# Redesigning a nanobody against a Nocardia FCD domain-containing protein

The target, an FCD domain-containing protein from Nocardia: MTWTELHHRTEIVHTVLARAAIDPNDPALFAGIAELDTLFGGVDGLLRALANRWDNHLRVKLELAEIDGRTPLEAYLELAAEQPALRGLLDAHPAIGQTTRERALAR

The starting nanobody, numbered sequentially along its chain: EVQLQASGGGLVQAGGSLRLSCAASGSGFFVFAMAWYRQSPGKERELVAKSSIRRINYADSVKGRFTISNDAAKNTVDLQMNSLKPEDTAVYYCNAEVLIRSGSTVSEGDVWGQGTQVTVSS

Predicted structure:
């Protein structure tokens, strides 16, 4: 992935999350986004990338919770409070089919 | 909603090896710990190996012989069992500790797979 592609992907994510912060069920949530198909493979690809972003952040929170003696549920709720737009967007657009959720397990 | 499928059991001679796999399926969950338990006839179910976010723990009787690992290619948590002994004969069960999302609520849960028979002959 080139530096320019990374920048454009980041701008798309920022735009969609800003819209979701207002209304995660907005029918125009994904409208008017140039390069969405090229950079993400469409809305489904963007949703997969955002779900992966959530899972990566959750894994970090769960690692910290294990160190600090906090519960997995506390770690989840902390992340949800910090990133309500991402959580709201993913709740409004659930994945269909087999789970792709990452296991946050020791290697 | 969340289901675990264990596989890979069978019959093996003492000194042999087997690899068990545990796959999680369904939606709306996140696994934060996986464990393998075993149960011999007439005995209580016992922990064999557990993988959490930061730690891996083994029963003393299997240390150095069994390895728990995450197989990203198969999307499974596996138990490699080497140097098998007749006393390892048991039904092996995988267990997952999960965060489950249902609508706007989230909770911690505990899920069990069906057992898979491992038989080690002398």

All structures and outcomes here are computed by a prediction model, so real binding may differ.

## Round 1: Phe29Tyr, Val31Ile, Ile53Met

Tyrosine in place of Phe29, isoleucine in place of Val31 and methionine in place of Ile53 are likely an improvement. In CDR2, flexible Met53 keeps the target's Leu62, Glu63 and Glu66, trading Ala104 and Ala106 for Arg59 and Leu105. The two new CDR1 residues only graze the target. No single mutation can take the credit, and all three carry forward as the parent, the best design so far.

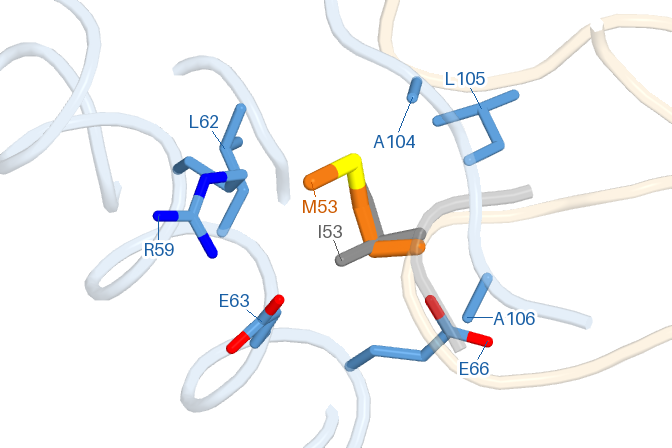
Ile53Met, old side chain gray and new orange, with target Arg59, Leu62, Glu63 and Leu105 in blue. These views use one predicted model apiece and draw its polar contacts as dashes; only those that persist from model to model count as bonds in the text.

## Round 2: Phe30Asn, Ser51Leu, Met53Leu

With asparagine in place of Phe30 and leucine in place of both Ser51 and Met53, predicted binding worsens sharply. The model cannot place the binder reliably. Phe30 lay against the target's Leu58 and Leu62, a greasy patch that probably suits polar asparagine poorly.

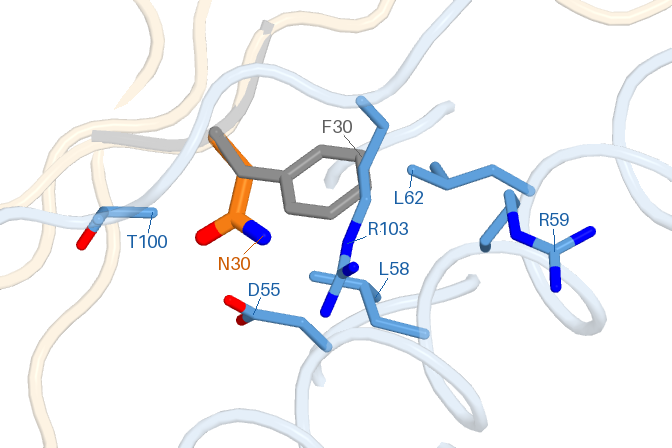
Phe30Asn laid onto the parent's pose, with target Leu58 and Leu62.

## Round 3: Phe32Asn, Arg55Leu, Arg101Tyr

As for asparagine in place of Phe32, leucine in place of Arg55 and tyrosine in place of Arg101, the binder is expected to bind far worse. It docks differently: position 32 leaves the target's Pro72 for Asn56 and Arg59, Tyr101 meets target Leu64, and Leu55 has no lasting partner. Losing the nonpolar contact with Pro72 may contribute.

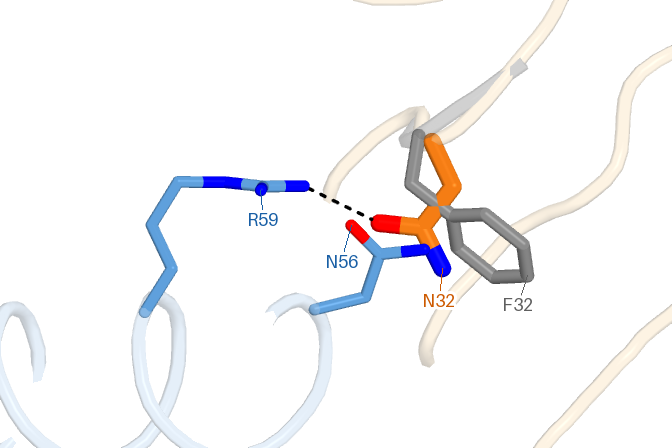
Phe32Asn with target Asn56 and Arg59, the old binder laid onto the new pose.

## Round 4: Tyr29Phe, Leu99Arg, Arg101Phe

Phenylalanine in place of both Tyr29 and Arg101, with arginine in place of Leu99, is likely a major setback. No dependable pose emerges. Leu99, in CDR3, rested against the target's Pro72, Leu73 and Tyr76, where burying a charge is plausibly costly.

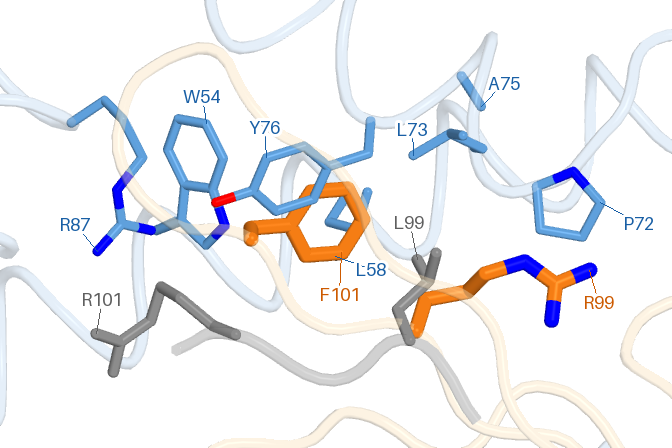
Arg101Phe and Leu99Arg laid onto the parent's pose, with target Pro72, Leu73, Tyr76 and Arg87.

## Round 5: Tyr29Phe, Phe30Lys, Met53Ala

With phenylalanine in place of Tyr29, lysine in place of Phe30 and alanine in place of Met53, modelled binding drops steeply. In a different pose, Lys30 forms a salt bridge with the target's Glu63, while Phe29 and Ala53 hold nothing steadily. The charge pair apparently cannot replace two large side chains around target Leu62.

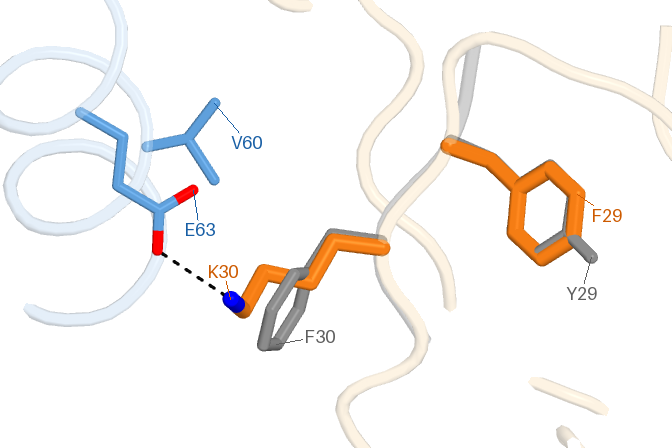
Phe30Lys and Tyr29Phe with target Val60 and Glu63, the old binder laid onto the new pose.

## Round 6: Phe30Ile, Arg54Val

With isoleucine in place of Phe30 and valine in place of Arg54, the binder ends up with better predicted binding. Ile30 keeps the target's Leu58 and reaches Tyr76 and Thr100, and the binder's Arg101 also gains Tyr76. Val54 preserves arginine's contacts with target Glu63, Glu66 and Ile67, suggesting the charge was dispensable. Both mutations join the parent.

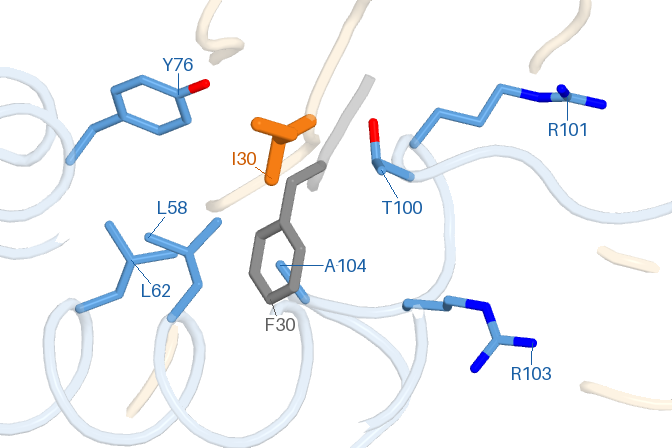
Phe30Ile with target Leu58, Tyr76 and Thr100.

## Round 7: Gly28Pro, Phe32Leu

Proline in place of Gly28 and leucine in place of Phe32 are likely a wash. Position 28 stays free of the target, while Leu32 adds target Leu62 to Pro72. As the pose shifts, the binder's Tyr29 gains target Tyr76, but its Arg101 loses that contact and its Val54 loses a backbone hydrogen bond to Glu66. These may cancel out, and the parent stays.

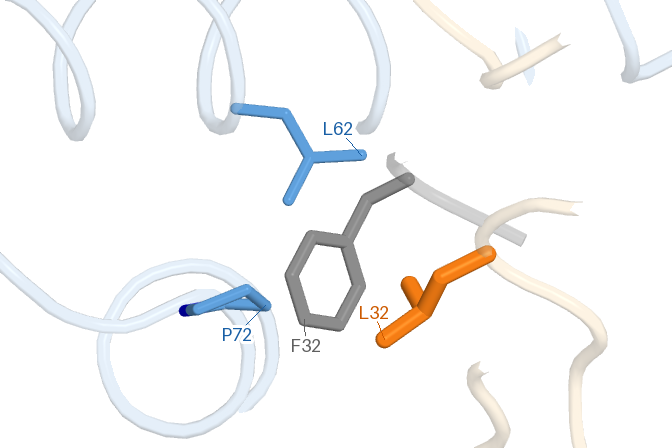
Phe32Leu with target Leu62 and Pro72.

## Round 8: Tyr29Val, Ile30Leu, Ser52Ile

With valine in place of Tyr29, leucine in place of Ile30 and isoleucine in place of Ser52, computed binding worsens greatly. The binder's placement becomes uncertain. Tyr29 hydrogen-bonded to the target's Arg101 and Ser52 to its Glu66, so removing both hydroxyls may matter.

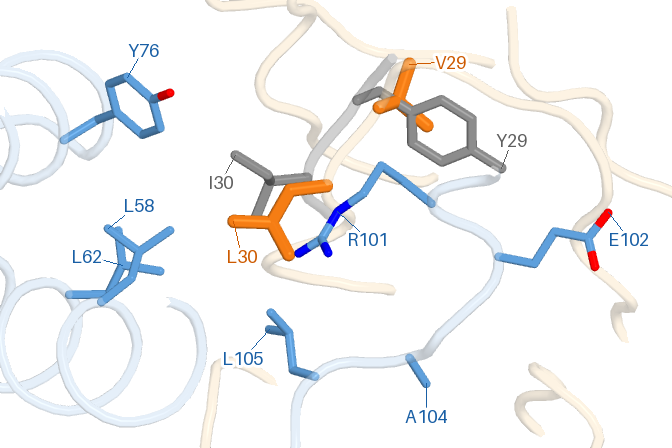
Ile30Leu and Tyr29Val with target Leu58, Tyr76 and Arg101.

## Round 9: Gly28Pro, Phe32Leu, Glu108Tyr

As for proline in place of Gly28, leucine in place of Phe32 and tyrosine in place of Glu108, the binder is predicted to bind better. Leu32 again spans the target's Leu62 and Pro72. The pose shifts, and Tyr29 now hydrogen-bonds to target Tyr76 and Arg87, though Ser52 and Met53 give up some contacts.

Only Tyr108 separates this design from round 7, so it makes the difference in this background. Yet it merely brushes target Leu73, where glutamate touched Pro72 and hydrogen-bonded to Leu73's backbone. The benefit looks indirect, perhaps from letting the binder resettle. All three mutations carry forward.

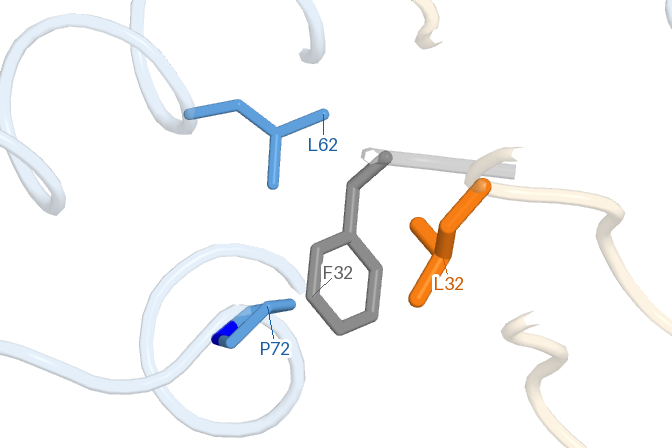
Phe32Leu with the target's Leu62 and Pro72.

## Round 10: Pro28Ser, Met53Tyr, Arg101His

Serine in place of Pro28, tyrosine in place of Met53 and histidine in place of Arg101 are likely a large setback. Ser28 remains unengaged, and rigid Tyr53 misses the target's Asp55 and Leu58, which methionine reached. His101 trades a salt bridge with target Asp91 for a hydrogen bond to Tyr76, while the binder's Tyr29 loses Tyr76 and Arg87. Disrupting this polar cluster probably hurts.

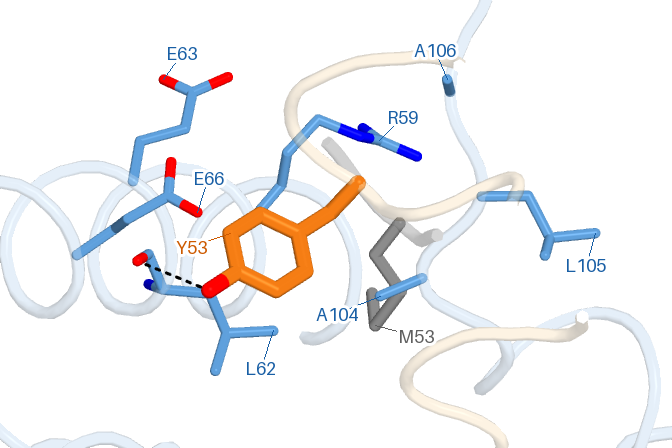
Met53Tyr with target Arg59, Leu62 and Ala104.

## Round 11: Arg55Lys, Val106Ser, Tyr108Met

With lysine in place of Arg55, serine in place of Val106 and methionine in place of Tyr108, predicted binding deteriorates badly. The model settles on no trustworthy arrangement. Lysine keeps the charge that paired with the target's Glu66, but serine offers less nonpolar surface to target Tyr76 than valine did. The cause remains unclear.

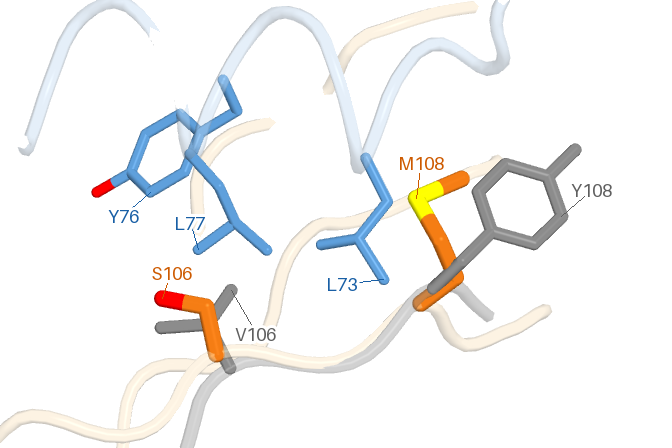
Val106Ser and Tyr108Met with target Leu73 and Tyr76.

## Round 12: Tyr29Phe, Val54Arg

With phenylalanine in place of Tyr29 and arginine in place of Val54, the binder ends up far worse in the model. Lacking the hydroxyl, position 29 abandons hydrogen bonds to the target's Tyr76, Arg87 and Asp91 and moves to target Arg101. Arg54 recovers its earlier contacts, but in the shifted pose the binder's Ser51 and Ser52 both release the backbone of target Ala106. Either loss could matter.

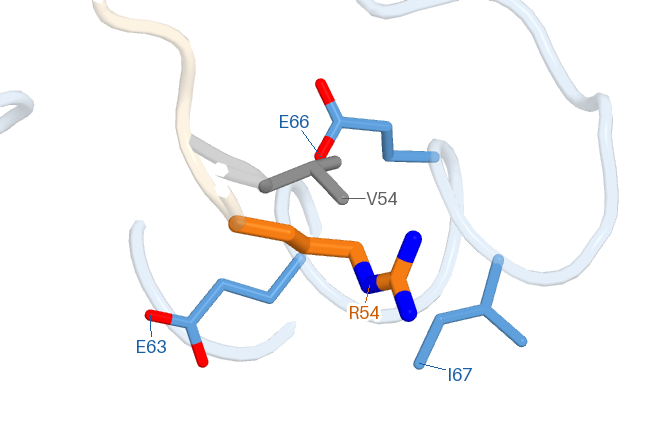
Val54Arg with target Glu63, Glu66 and Ile67, the old binder laid onto the new pose.

## Round 13: Leu32Pro, Val54Tyr, Leu99Pro

Proline in place of both Leu32 and Leu99, with tyrosine in place of Val54, is likely a severe setback. No credible pose is found. The leucines covered the target's Leu62, Pro72, Leu73 and Tyr76. Proline shortens their reach and may distort both loops, while tyrosine may crowd valine's spot beside target Leu62 and Glu63.

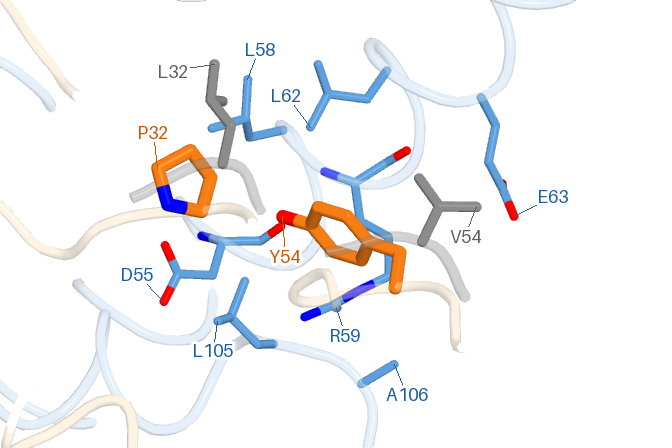
Val54Tyr and Leu32Pro laid onto the parent's pose, with target Leu62 and Glu63.

## Round 14: Leu32Ile, Ile56Phe

With isoleucine in place of Leu32 and phenylalanine in place of Ile56, expected binding worsens. Ile32 keeps the target's Pro72 but not Leu62. Phe56 loses isoleucine's hold on target Ala106 and Arg107, and as the pose shifts, both serine hydrogen bonds to Ala106 disappear. The ring may fit poorly against the target's C-terminal tail.

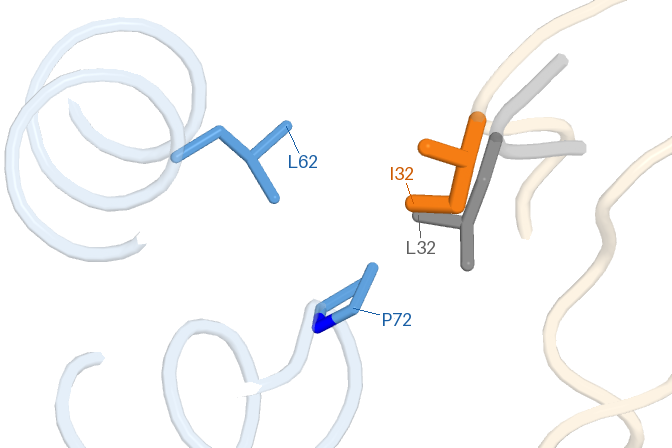
Leu32Ile with target Leu62 and Pro72.

## Round 15: Leu32Phe, Ser51Lys, Val106Ile

As for phenylalanine in place of Leu32, lysine in place of Ser51 and isoleucine in place of Val106, the binder is predicted to bind worse. Phe32 and Ile106 keep their predecessors' partners. Lys51 hydrogen-bonds to the backbone of target Leu105 and Arg107, but the binder's Ser52 and Ile56 lose the tail. The long lysine may displace it.

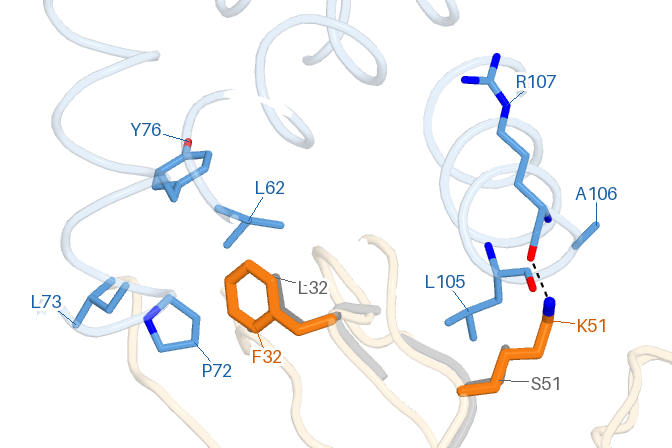
Leu32Phe and Ser51Lys with target Leu62, Pro72 and Leu105 through Arg107.

## Round 16: Tyr29Phe, Leu32Ile, Tyr108His

Phenylalanine in place of Tyr29, isoleucine in place of Leu32 and histidine in place of Tyr108 are likely a setback. Ile32 keeps both of leucine's partners this time, and His108 touches the target's Pro72. But Phe29 again moves to target Arg101, and the shifted CDR2 gains hydrogen bonds to Glu66 while losing those to Ala106, apparently a poor exchange.

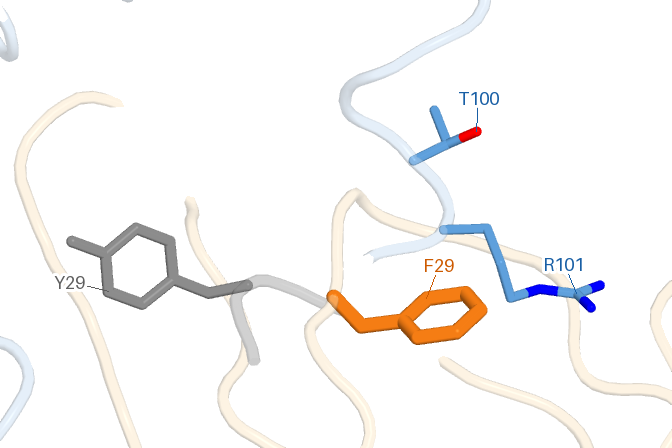
Tyr29Phe with target Thr100 and Arg101, the old binder laid onto the new pose.

## Round 17: Tyr29Phe, Ser52Arg

With phenylalanine in place of Tyr29 and arginine in place of Ser52, modelled binding falls sharply. Arg52 keeps the backbone bond to the target's Ala106 and adds a salt bridge with Glu66. However, the pose shifts, Met53 leaves target Leu58, and Phe29 again lacks tyrosine's hydrogen bonds. That recurring loss points to the hydroxyl, though this mutation is never tested alone.

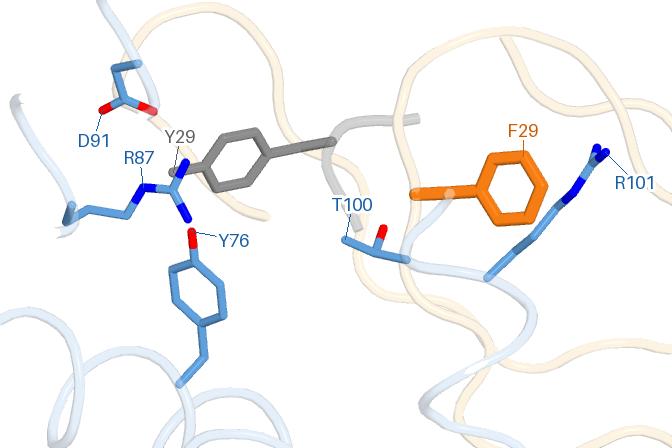
Tyr29Phe with target Tyr76, Arg87, Asp91 and Arg101.

## Round 18: Tyr29Ser, Ile30Tyr, Val54Asn

With serine in place of Tyr29, tyrosine in place of Ile30 and asparagine in place of Val54, the binder ends up with far weaker predicted binding. The pose shifts: Ser29 bonds through its backbone to the target's Arg103, Tyr30 reaches Trp54 and Asp55, and Asn54 leaves Leu62 and Glu63 for Arg59. These new contacts apparently cannot offset losing Tyr29's network and the hold on target Ala106.

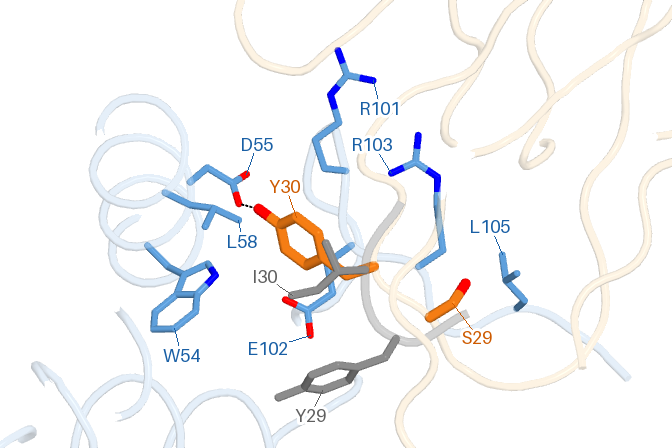
Ile30Tyr and Tyr29Ser with target Trp54, Asp55, Leu58 and Arg103.

## What this target wants from a binder

The best design comes from round 9 and includes the mutations from rounds 1 and 6. It is predicted to bind far better than the start, with a confidently modelled interface.

Its sequence: EVQLQASGGGLVQAGGSLRLSCAASGSPYIILAMAWYRQSPGKERELVAKSSMVRINYADSVKGRFTISNDAAKNTVDLQMNSLKPEDTAVYYCNAEVLIRSGSTVSYGDVWGQGTQVTVSS

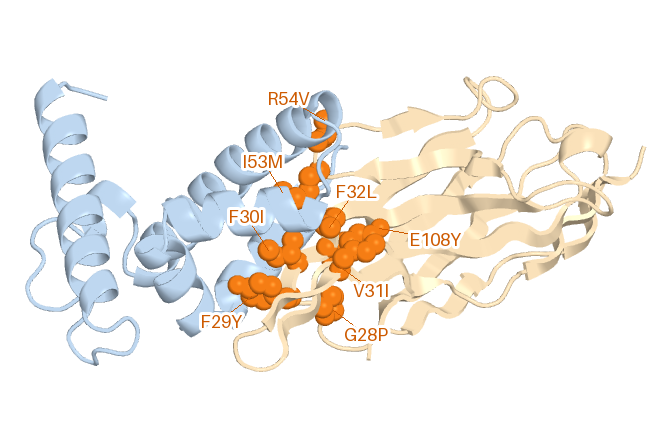
The final complex, target pale blue and binder pale orange, with side chains that differ from the start as orange spheres.

Since mutations came in groups, preferences at single positions are inferences. The predictions favor nonpolar side chains along the target's helices: the binder's Ile30 against Leu58 and Tyr76, Leu32 against Leu62 and Pro72, flexible Met53 against Leu58 and Leu62, and compact Val54 beside Leu62. In CDR3, Leu99 and Val106 cover target Tyr76.

Around that core, they favor tyrosine at binder position 29, hydrogen-bonding to target Tyr76, Arg87 and Asp91, and arginines at 55 and 101, pairing with target Glu66 and Asp91. The target's tail seems best held by small serines at 51 and 52, bonded to the backbone of Ala106, with Ile56 alongside. With Pro28 and Leu32 present, tyrosine is preferred to glutamate at 108, despite making little contact.

The predictions disfavor designs that remove Tyr29's hydroxyl, put polar residues or prolines into the nonpolar core, or add bulk at 51, 52 or 56. A new salt bridge does not appear to make up for disturbing these contacts.